# Designing a helical minibinder against TmoC

An acidic protein surface poses an awkward problem for a binder. Its carboxylates are comfortable in water, and covering them costs energy that the new contacts must repay. The site considered here, on the TmoC subunit of toluene-4-monooxygenase from Actinomycetota, mixed such groups with a few hydrophobic side chains and accessible backbone.

Target sequence: MSDVEVGWADALELGELWEGDIIDVELHGEQVLLVHHAGGEILAFQGMCPHQEVLLADGNWNDESGVLECPGHHWQFDMRTGDGLNPTGCRLYRFPVRVADEQIQVGIPCDGVRHHNRANDS

Starting minibinder, 76 residues: SHRLIRYIVENVAELSDYEARRYADMLSIGELERLLKRLEVRWNEVRGSGVSWEYLAAFAKHVRVFFARLRELKAQ

Here is the predicted structure of the unmutated complex.
């Protein structure tokens, strides 16, 4: 995880993703879900649901709880950590994020490997 | 134009996709910038008020139409 080199990609301007909103973007072949949490933190995760090949961004988002419910089978994720809540044991892959010159940038791994969400326990 | 901007701000989540695109085409760069500033204020007012994500998602979808039009006009 911490050993992976990344190439920084421009996702969108900070002012275009308001606090409390989520958006999916495709960056260099990766499906990225951006979350602008209450309090100002911006996080990025692999945007494809680990159970079904559907976009997490189409799910039911609750900014107050920080929980995203997948539209497929209603799997729930804590979007501050990426951990599955119902069911437990799955985890969303997290991309590094930074803001530079009012641009949200996402670190896309340069290792030639597509990083998918983990669907299985442990 | 201020009447249209006010109408959009009050109704953005209820617009059809056709209406949102039509209104976006009617607005100048300056009007879009003013609209988006007012929509951001409105967004922050409503997202803590108990409205559903379905409502907020519809709001955000149409806001993106206005951002896209603004980018289009600035690229000309």

All structures and outcomes below were computational predictions, and none was tested experimentally.

The starting design met the target with helices 3 and 4. Binder residues L39, E40, W43, V63 and F67 surrounded the target's loop residue W18, while binder arginines R47, R64 and R71 reached nearby acidic groups. Each mutant was made from, and compared with, the best design so far, initially this starting sequence.

## 1. W43->F

The substitution W43->F in binder helix 3 sharply decreased predicted affinity. The tryptophan had rested against target W18, G20 and D21 and hydrogen-bonded to the backbone of target E19. Phenylalanine lacks the indole NH needed for that bond, a plausible cause, although the mutant could not be placed reliably on the target.

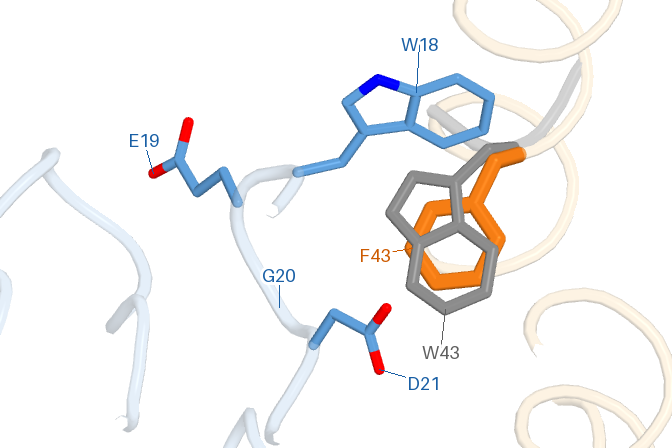
W43->F overlaid on the earlier pose, with the old side chain gray, the new one orange, and target W18, E19, G20 and D21 blue. Only one of the repeated predictions is pictured each time, with dashes for its possible hydrogen bonds; a bond that most other predictions lack is treated as absent in the text.

## 2. R47->H, R64->K, F67->L

The mutant combining R47->H, R64->K and F67->L ranked far worse than the starting design. Binder R47 had formed salt bridges with target E19 and D63, R64 had paired with target D21, and F67 had leaned on target E16 and W18. All the replacements were smaller, but without a dependable pose the loss could not be assigned to any of them.

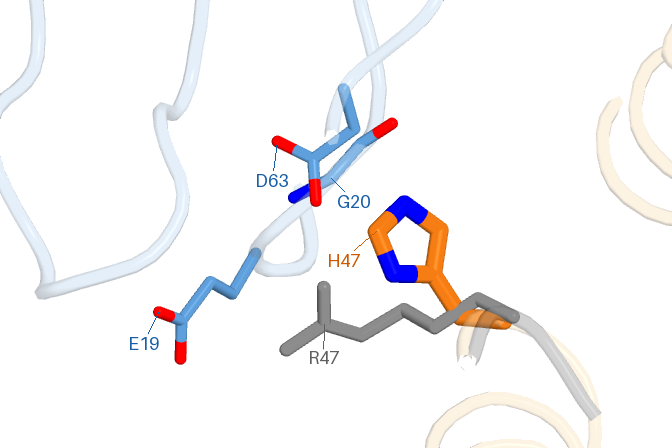
R47->H superimposed on the earlier pose beside target E19, G20 and D63.

## 3. R71->P

R71->P in binder helix 4 was predicted to weaken binding greatly. The arginine had formed a salt bridge with target E16, and the mutant had no well-defined placement. Proline removes the charge and also disrupts helical hydrogen bonding, so either effect could have been responsible.

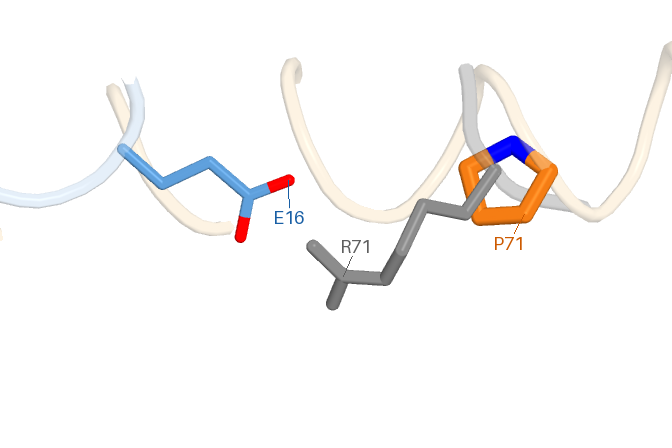
R71->P laid onto the earlier pose next to target E16.

## 4. A60->R

With A60->R in binder helix 4, predicted affinity increased greatly. Alanine had only grazed D21, on a target strand, whereas arginine lay against it and formed a salt bridge. A long, positive side chain probably suited a carboxylate that alanine could hardly reach. Binder W53 lost its contacts with target I22 and W61, apparently an affordable cost. This mutant became the best design so far, and R60 was carried forward.

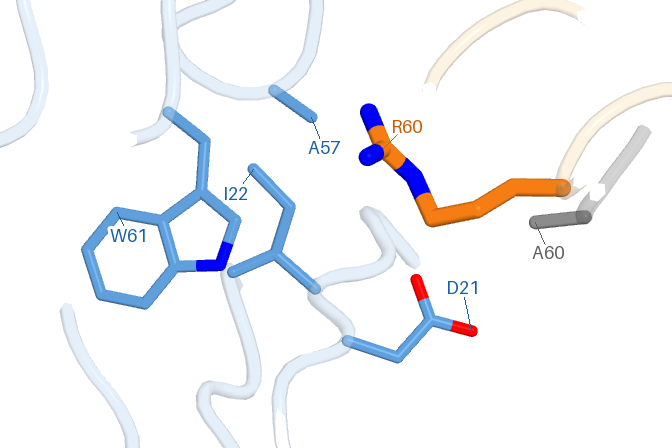
A60->R with target D21, I22, A57 and W61.

## 5. E40->F, R47->N, F67->K

Together, E40->F, R47->N and F67->K scored far below the new best design. Binder E40 and F67 had both touched target W18, and R47 had engaged target E19 and D63. No convincing complex emerged. Losing the arginine's reach or the aromatic ring at position 67 may have mattered, but this mutant did not separate the effects.

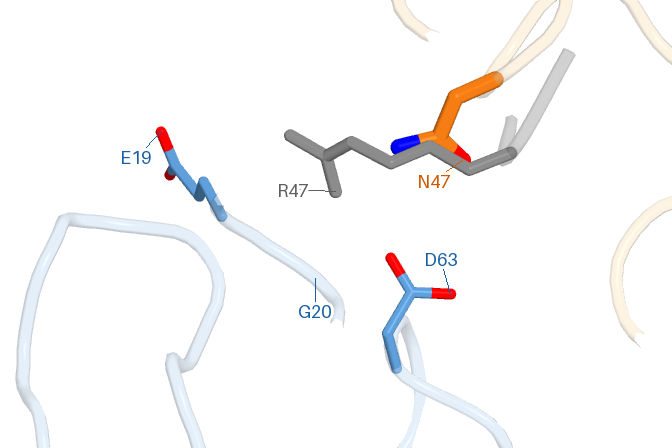
R47->N with target E19, G20 and D63.

## 6. L39->P, E40->V, R64->A

The mutant carrying L39->P, E40->V and R64->A was far inferior by the score. Binder L39 and E40 had flanked target W18, while R64 had contacted target D21, I23 and the backbone of I22. Proline may have distorted helix 3, and alanine could not supply arginine's polar bonds. The mutant's position was too uncertain to check either explanation.

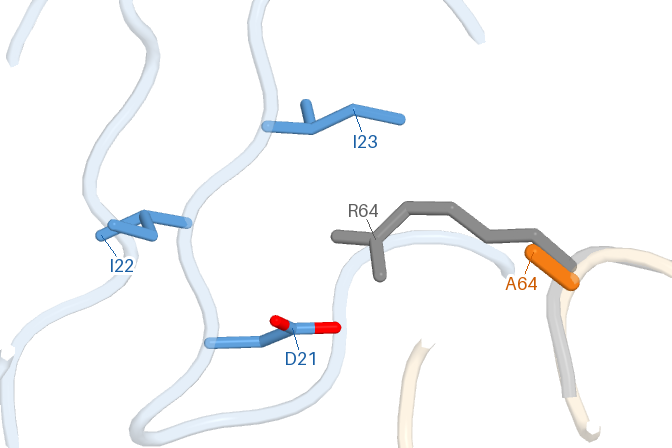
R64->A overlaid on the earlier pose with target D21, I22 and I23.

## 7. R47->N

On its own, R47->N caused a large decrease in predicted affinity. From binder helix 3, arginine had hydrogen-bonded to the backbone of target E19 and bridged the loop carboxylates of E19 and D63. Asparagine only brushed these residues and target G20, and binder L39 lost contact with target W18. The short, neutral amide seemed unable to span this acidic patch.

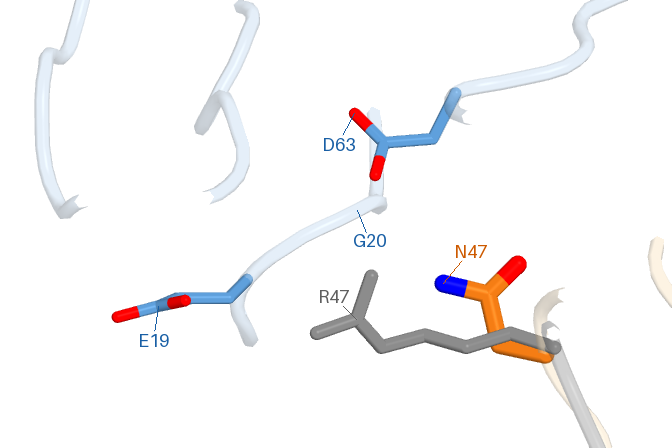
R47->N beside target E19, G20 and D63.

## 8. W43->F

W43->F, this time in the design containing R60, ranked worse. Phenylalanine kept the contacts with target W18, G20 and D21 but lost the hydrogen bond to the E19 backbone. Binder R47 also lost its backbone bond and packing at target E19, and binder L39 no longer touched target W18. This suggested that the indole NH helped align the neighbouring interface, a job that an aromatic ring alone could not do.

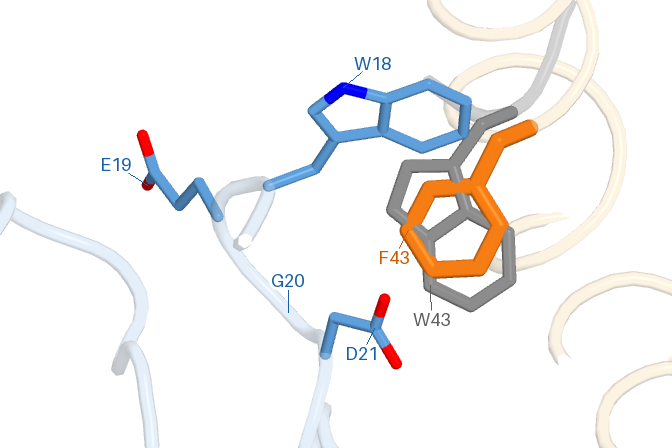
W43->F among target W18, E19, G20 and D21.

## 9. E40->K, W43->F, R64->K

Combining E40->K, W43->F and R64->K was predicted to weaken binding severely. Binder K40 still lay against target W18, but F43 lacked the bond to the target E19 backbone, and K64 retained only its contact with target I23. Elsewhere, binder R47 lost its packing and salt bridge with target E19, and L39 parted from target W18. The accumulated polar losses offered a likely explanation.

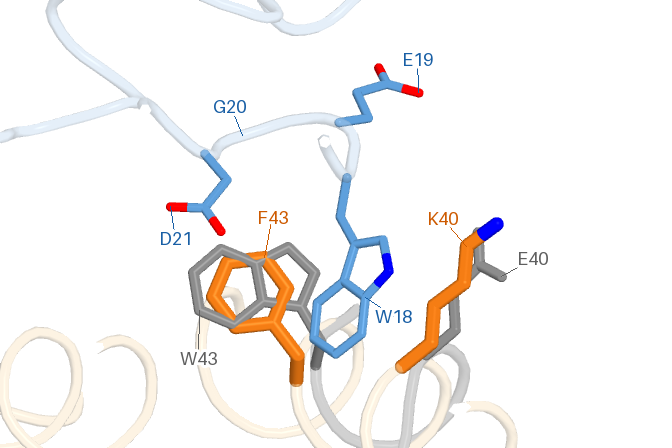
W43->F and E40->K with target W18, E19, G20 and D21.

## 10. E40->F, R60->N, R64->S

The substitutions E40->F, R60->N and R64->S left the mutant ranked far worse than the best design so far. Short, neutral residues replaced the binder arginines paired with target D21, and a bulky ring replaced the glutamate beside target W18. Depriving D21 of its partners was a plausible cause, though no trustworthy pose was obtained.

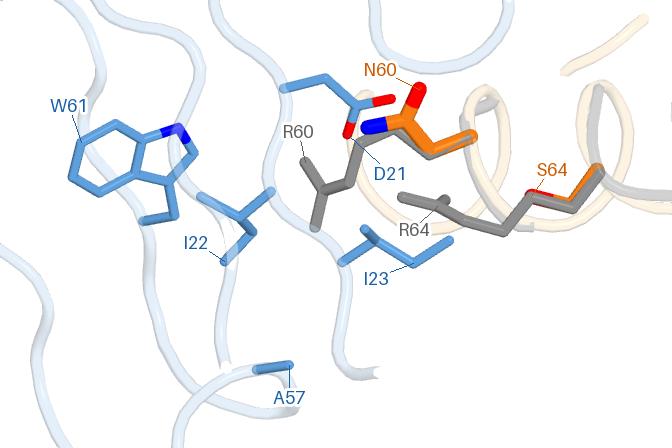
R64->S and R60->N superimposed on the earlier pose with target D21, I22, I23, A57 and W61.

## 11. W43->I, R47->S, R60->Y

Predicted affinity decreased steeply with W43->I, R47->S and R60->Y. Binder W43 and R47 had held the backbone of target E19, and R60 had countered the charge of target D21. The mutant's placement was unresolved. Isoleucine has no side-chain donor, serine is short and tyrosine is neutral, so each could have contributed.

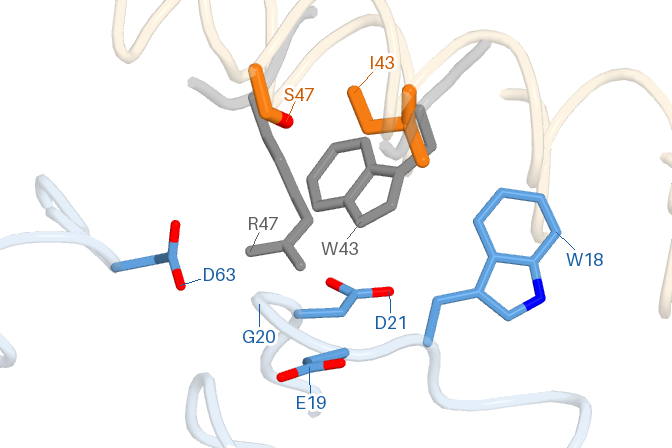
R47->S and W43->I laid onto the earlier pose with target W18, E19, G20, D21 and D63.

## 12. R64->K

The single substitution R64->K scored below the best design so far. Lysine still touched target I23 but made neither the salt bridge with D21 nor the hydrogen bond to the I22 backbone. Positive charge alone therefore seemed insufficient along this target strand. Arginine's broad guanidinium group can donate hydrogen bonds to separated acceptors more readily than lysine's compact amine.

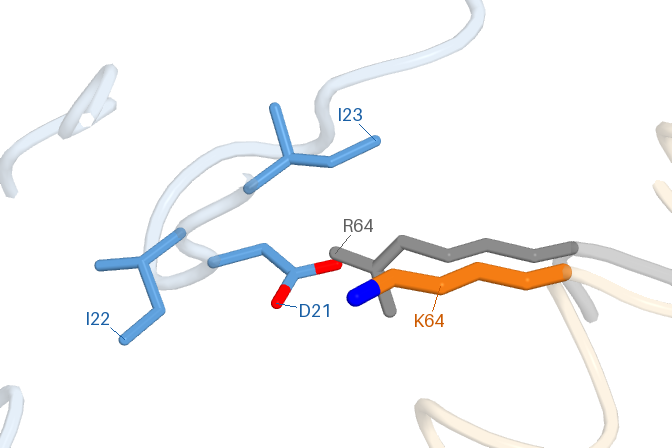
R64->K beside target D21, I22 and I23.

## 13. R60->K

R60->K left predicted affinity essentially unchanged. Lysine preserved the salt bridge with target D21, although it no longer nestled against that residue. Binder position 60 thus appeared mainly to need a positive charge with enough reach, in contrast to position 64. The best design so far kept its arginine.

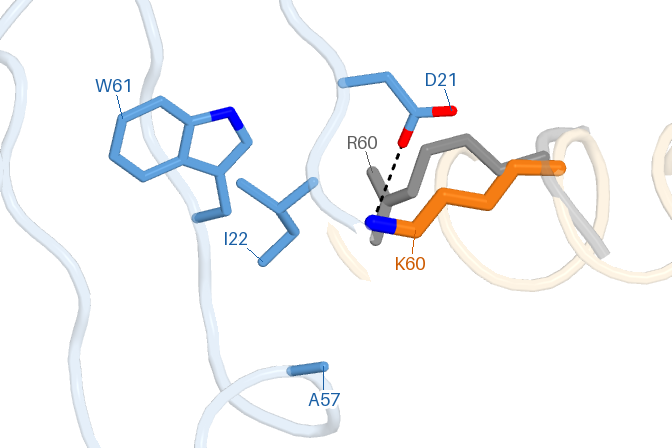
R60->K with target D21, I22, A57 and W61.

## 14. L36->F, R60->A, R64->Y

By the score, the mutant with L36->F, R60->A and R64->Y was greatly inferior. Binder L36 in helix 3 had made only glancing contact with target W18, whereas R60 and R64 had paired with target D21. As in mutant 10, removing these charges coincided with an unreliable pose, but the added rings could also have interfered.

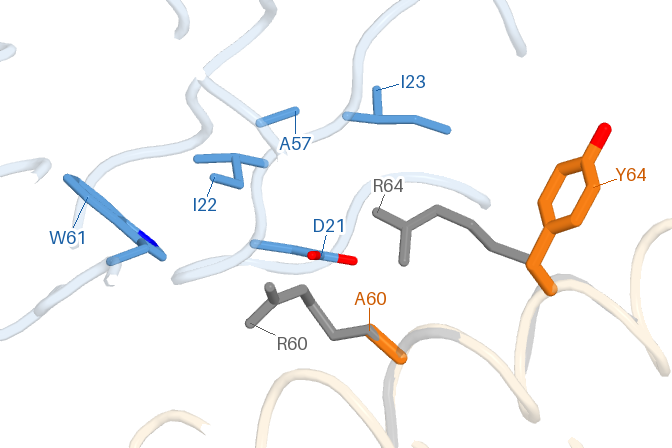
R64->Y and R60->A overlaid on the earlier pose with target D21, I22, I23, A57 and W61.

## 15. R47->Q

R47->Q decreased predicted affinity. Glutamine scarcely reached target E19, G20 and D63, giving up the arginine's salt bridges and backbone hydrogen bond. The penalty was smaller than with asparagine, perhaps because binder L39 stayed in contact with target W18 this time.

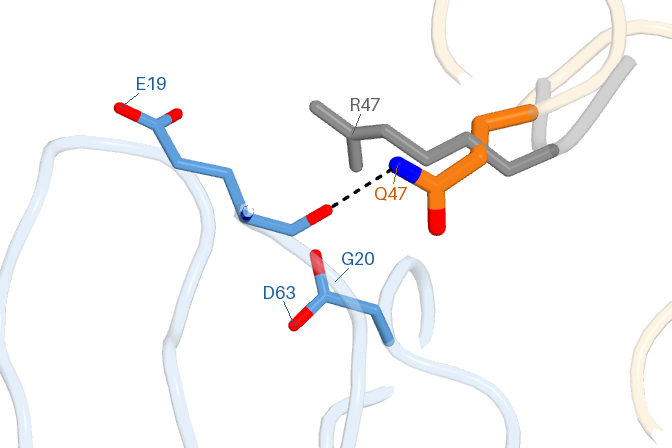
R47->Q near target E19, G20 and D63.

## 16. R47->K

The R47->K mutant ranked far worse. Lysine kept the hydrogen bond to the target E19 backbone but, despite its charge, lost the salt bridges with target E19 and D63 and the packing against E19 and G20. Arginine's length and shape seemed important here. The contacts did not explain why lysine fared worse than glutamine.

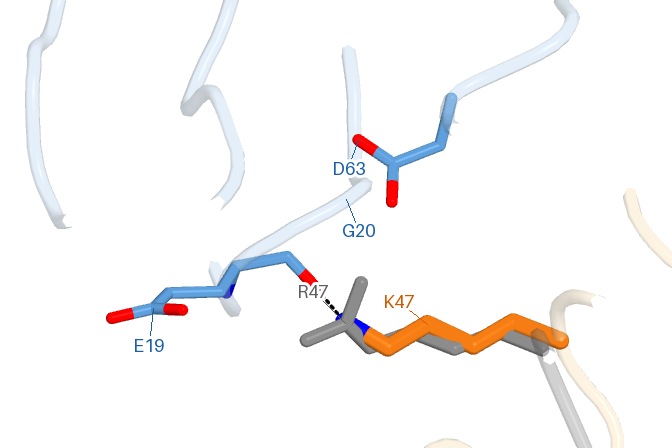
R47->K alongside target E19, G20 and D63.

## 17. R3->E, E40->K, A57->L

The combination of R3->E, E40->K and A57->L was predicted to strengthen binding. Binder position 3, in helix 1, had no persistent target contact before or after, and K40 touched target W18 as the glutamate had. In helix 4, L57 settled against target D58, where alanine had made no lasting contact. Binder K61 also gained a salt bridge with target D58, and binder R60 gained a hydrogen bond to the backbone of target A57.

Extending the interface onto this helical part of the target may have produced the gain, but no substitution was tested alone, so none could be credited individually. All three were carried forward.

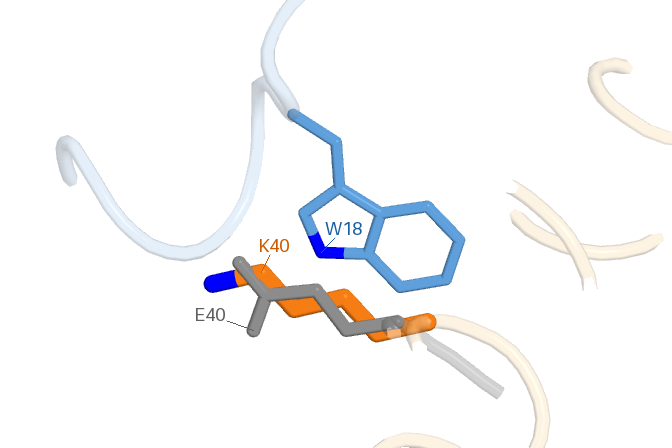
E40->K beside target W18.

## The resulting design

Mutant 17 was the best design overall. It carried R3->E, E40->K, A57->L and A60->R, ranked far better than the start, and had a confidently predicted interface.

Final sequence: SHELIRYIVENVAELSDYEARRYADMLSIGELERLLKRLKVRWNEVRGSGVSWEYLLAFRKHVRVFFARLRELKAQ

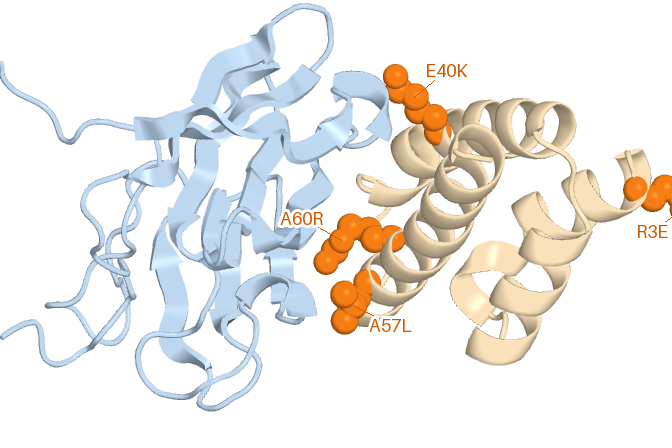
The whole final complex, with the target pale blue, the binder pale orange, and side chains that differ from the start as orange spheres.

## What this target wants from a binder

The predictions favored a largely hydrophobic cradle for target W18, bordered by long, positive side chains. Binder L39, W43, V63 and F67 formed the cradle, joined by glutamate or lysine at position 40. Tryptophan was preferred to phenylalanine at binder position 43, probably because it also bonded to the target E19 backbone.

Arginine was favored at binder position 47, facing target E19 and D63, and at position 64, facing target D21 and I22. At both it combined a salt bridge with a backbone hydrogen bond. Binder position 60 accepted either arginine or lysine as a partner for target D21. At the edges, binder R71 paired with target E16, and binder L57 and K61 met target D58, though their separate contributions remained uncertain.

The predictions argued against replacing binder R47 or R64, even with lysine, against stripping target D21 of its positive partners, and against placing proline in the contacting helices.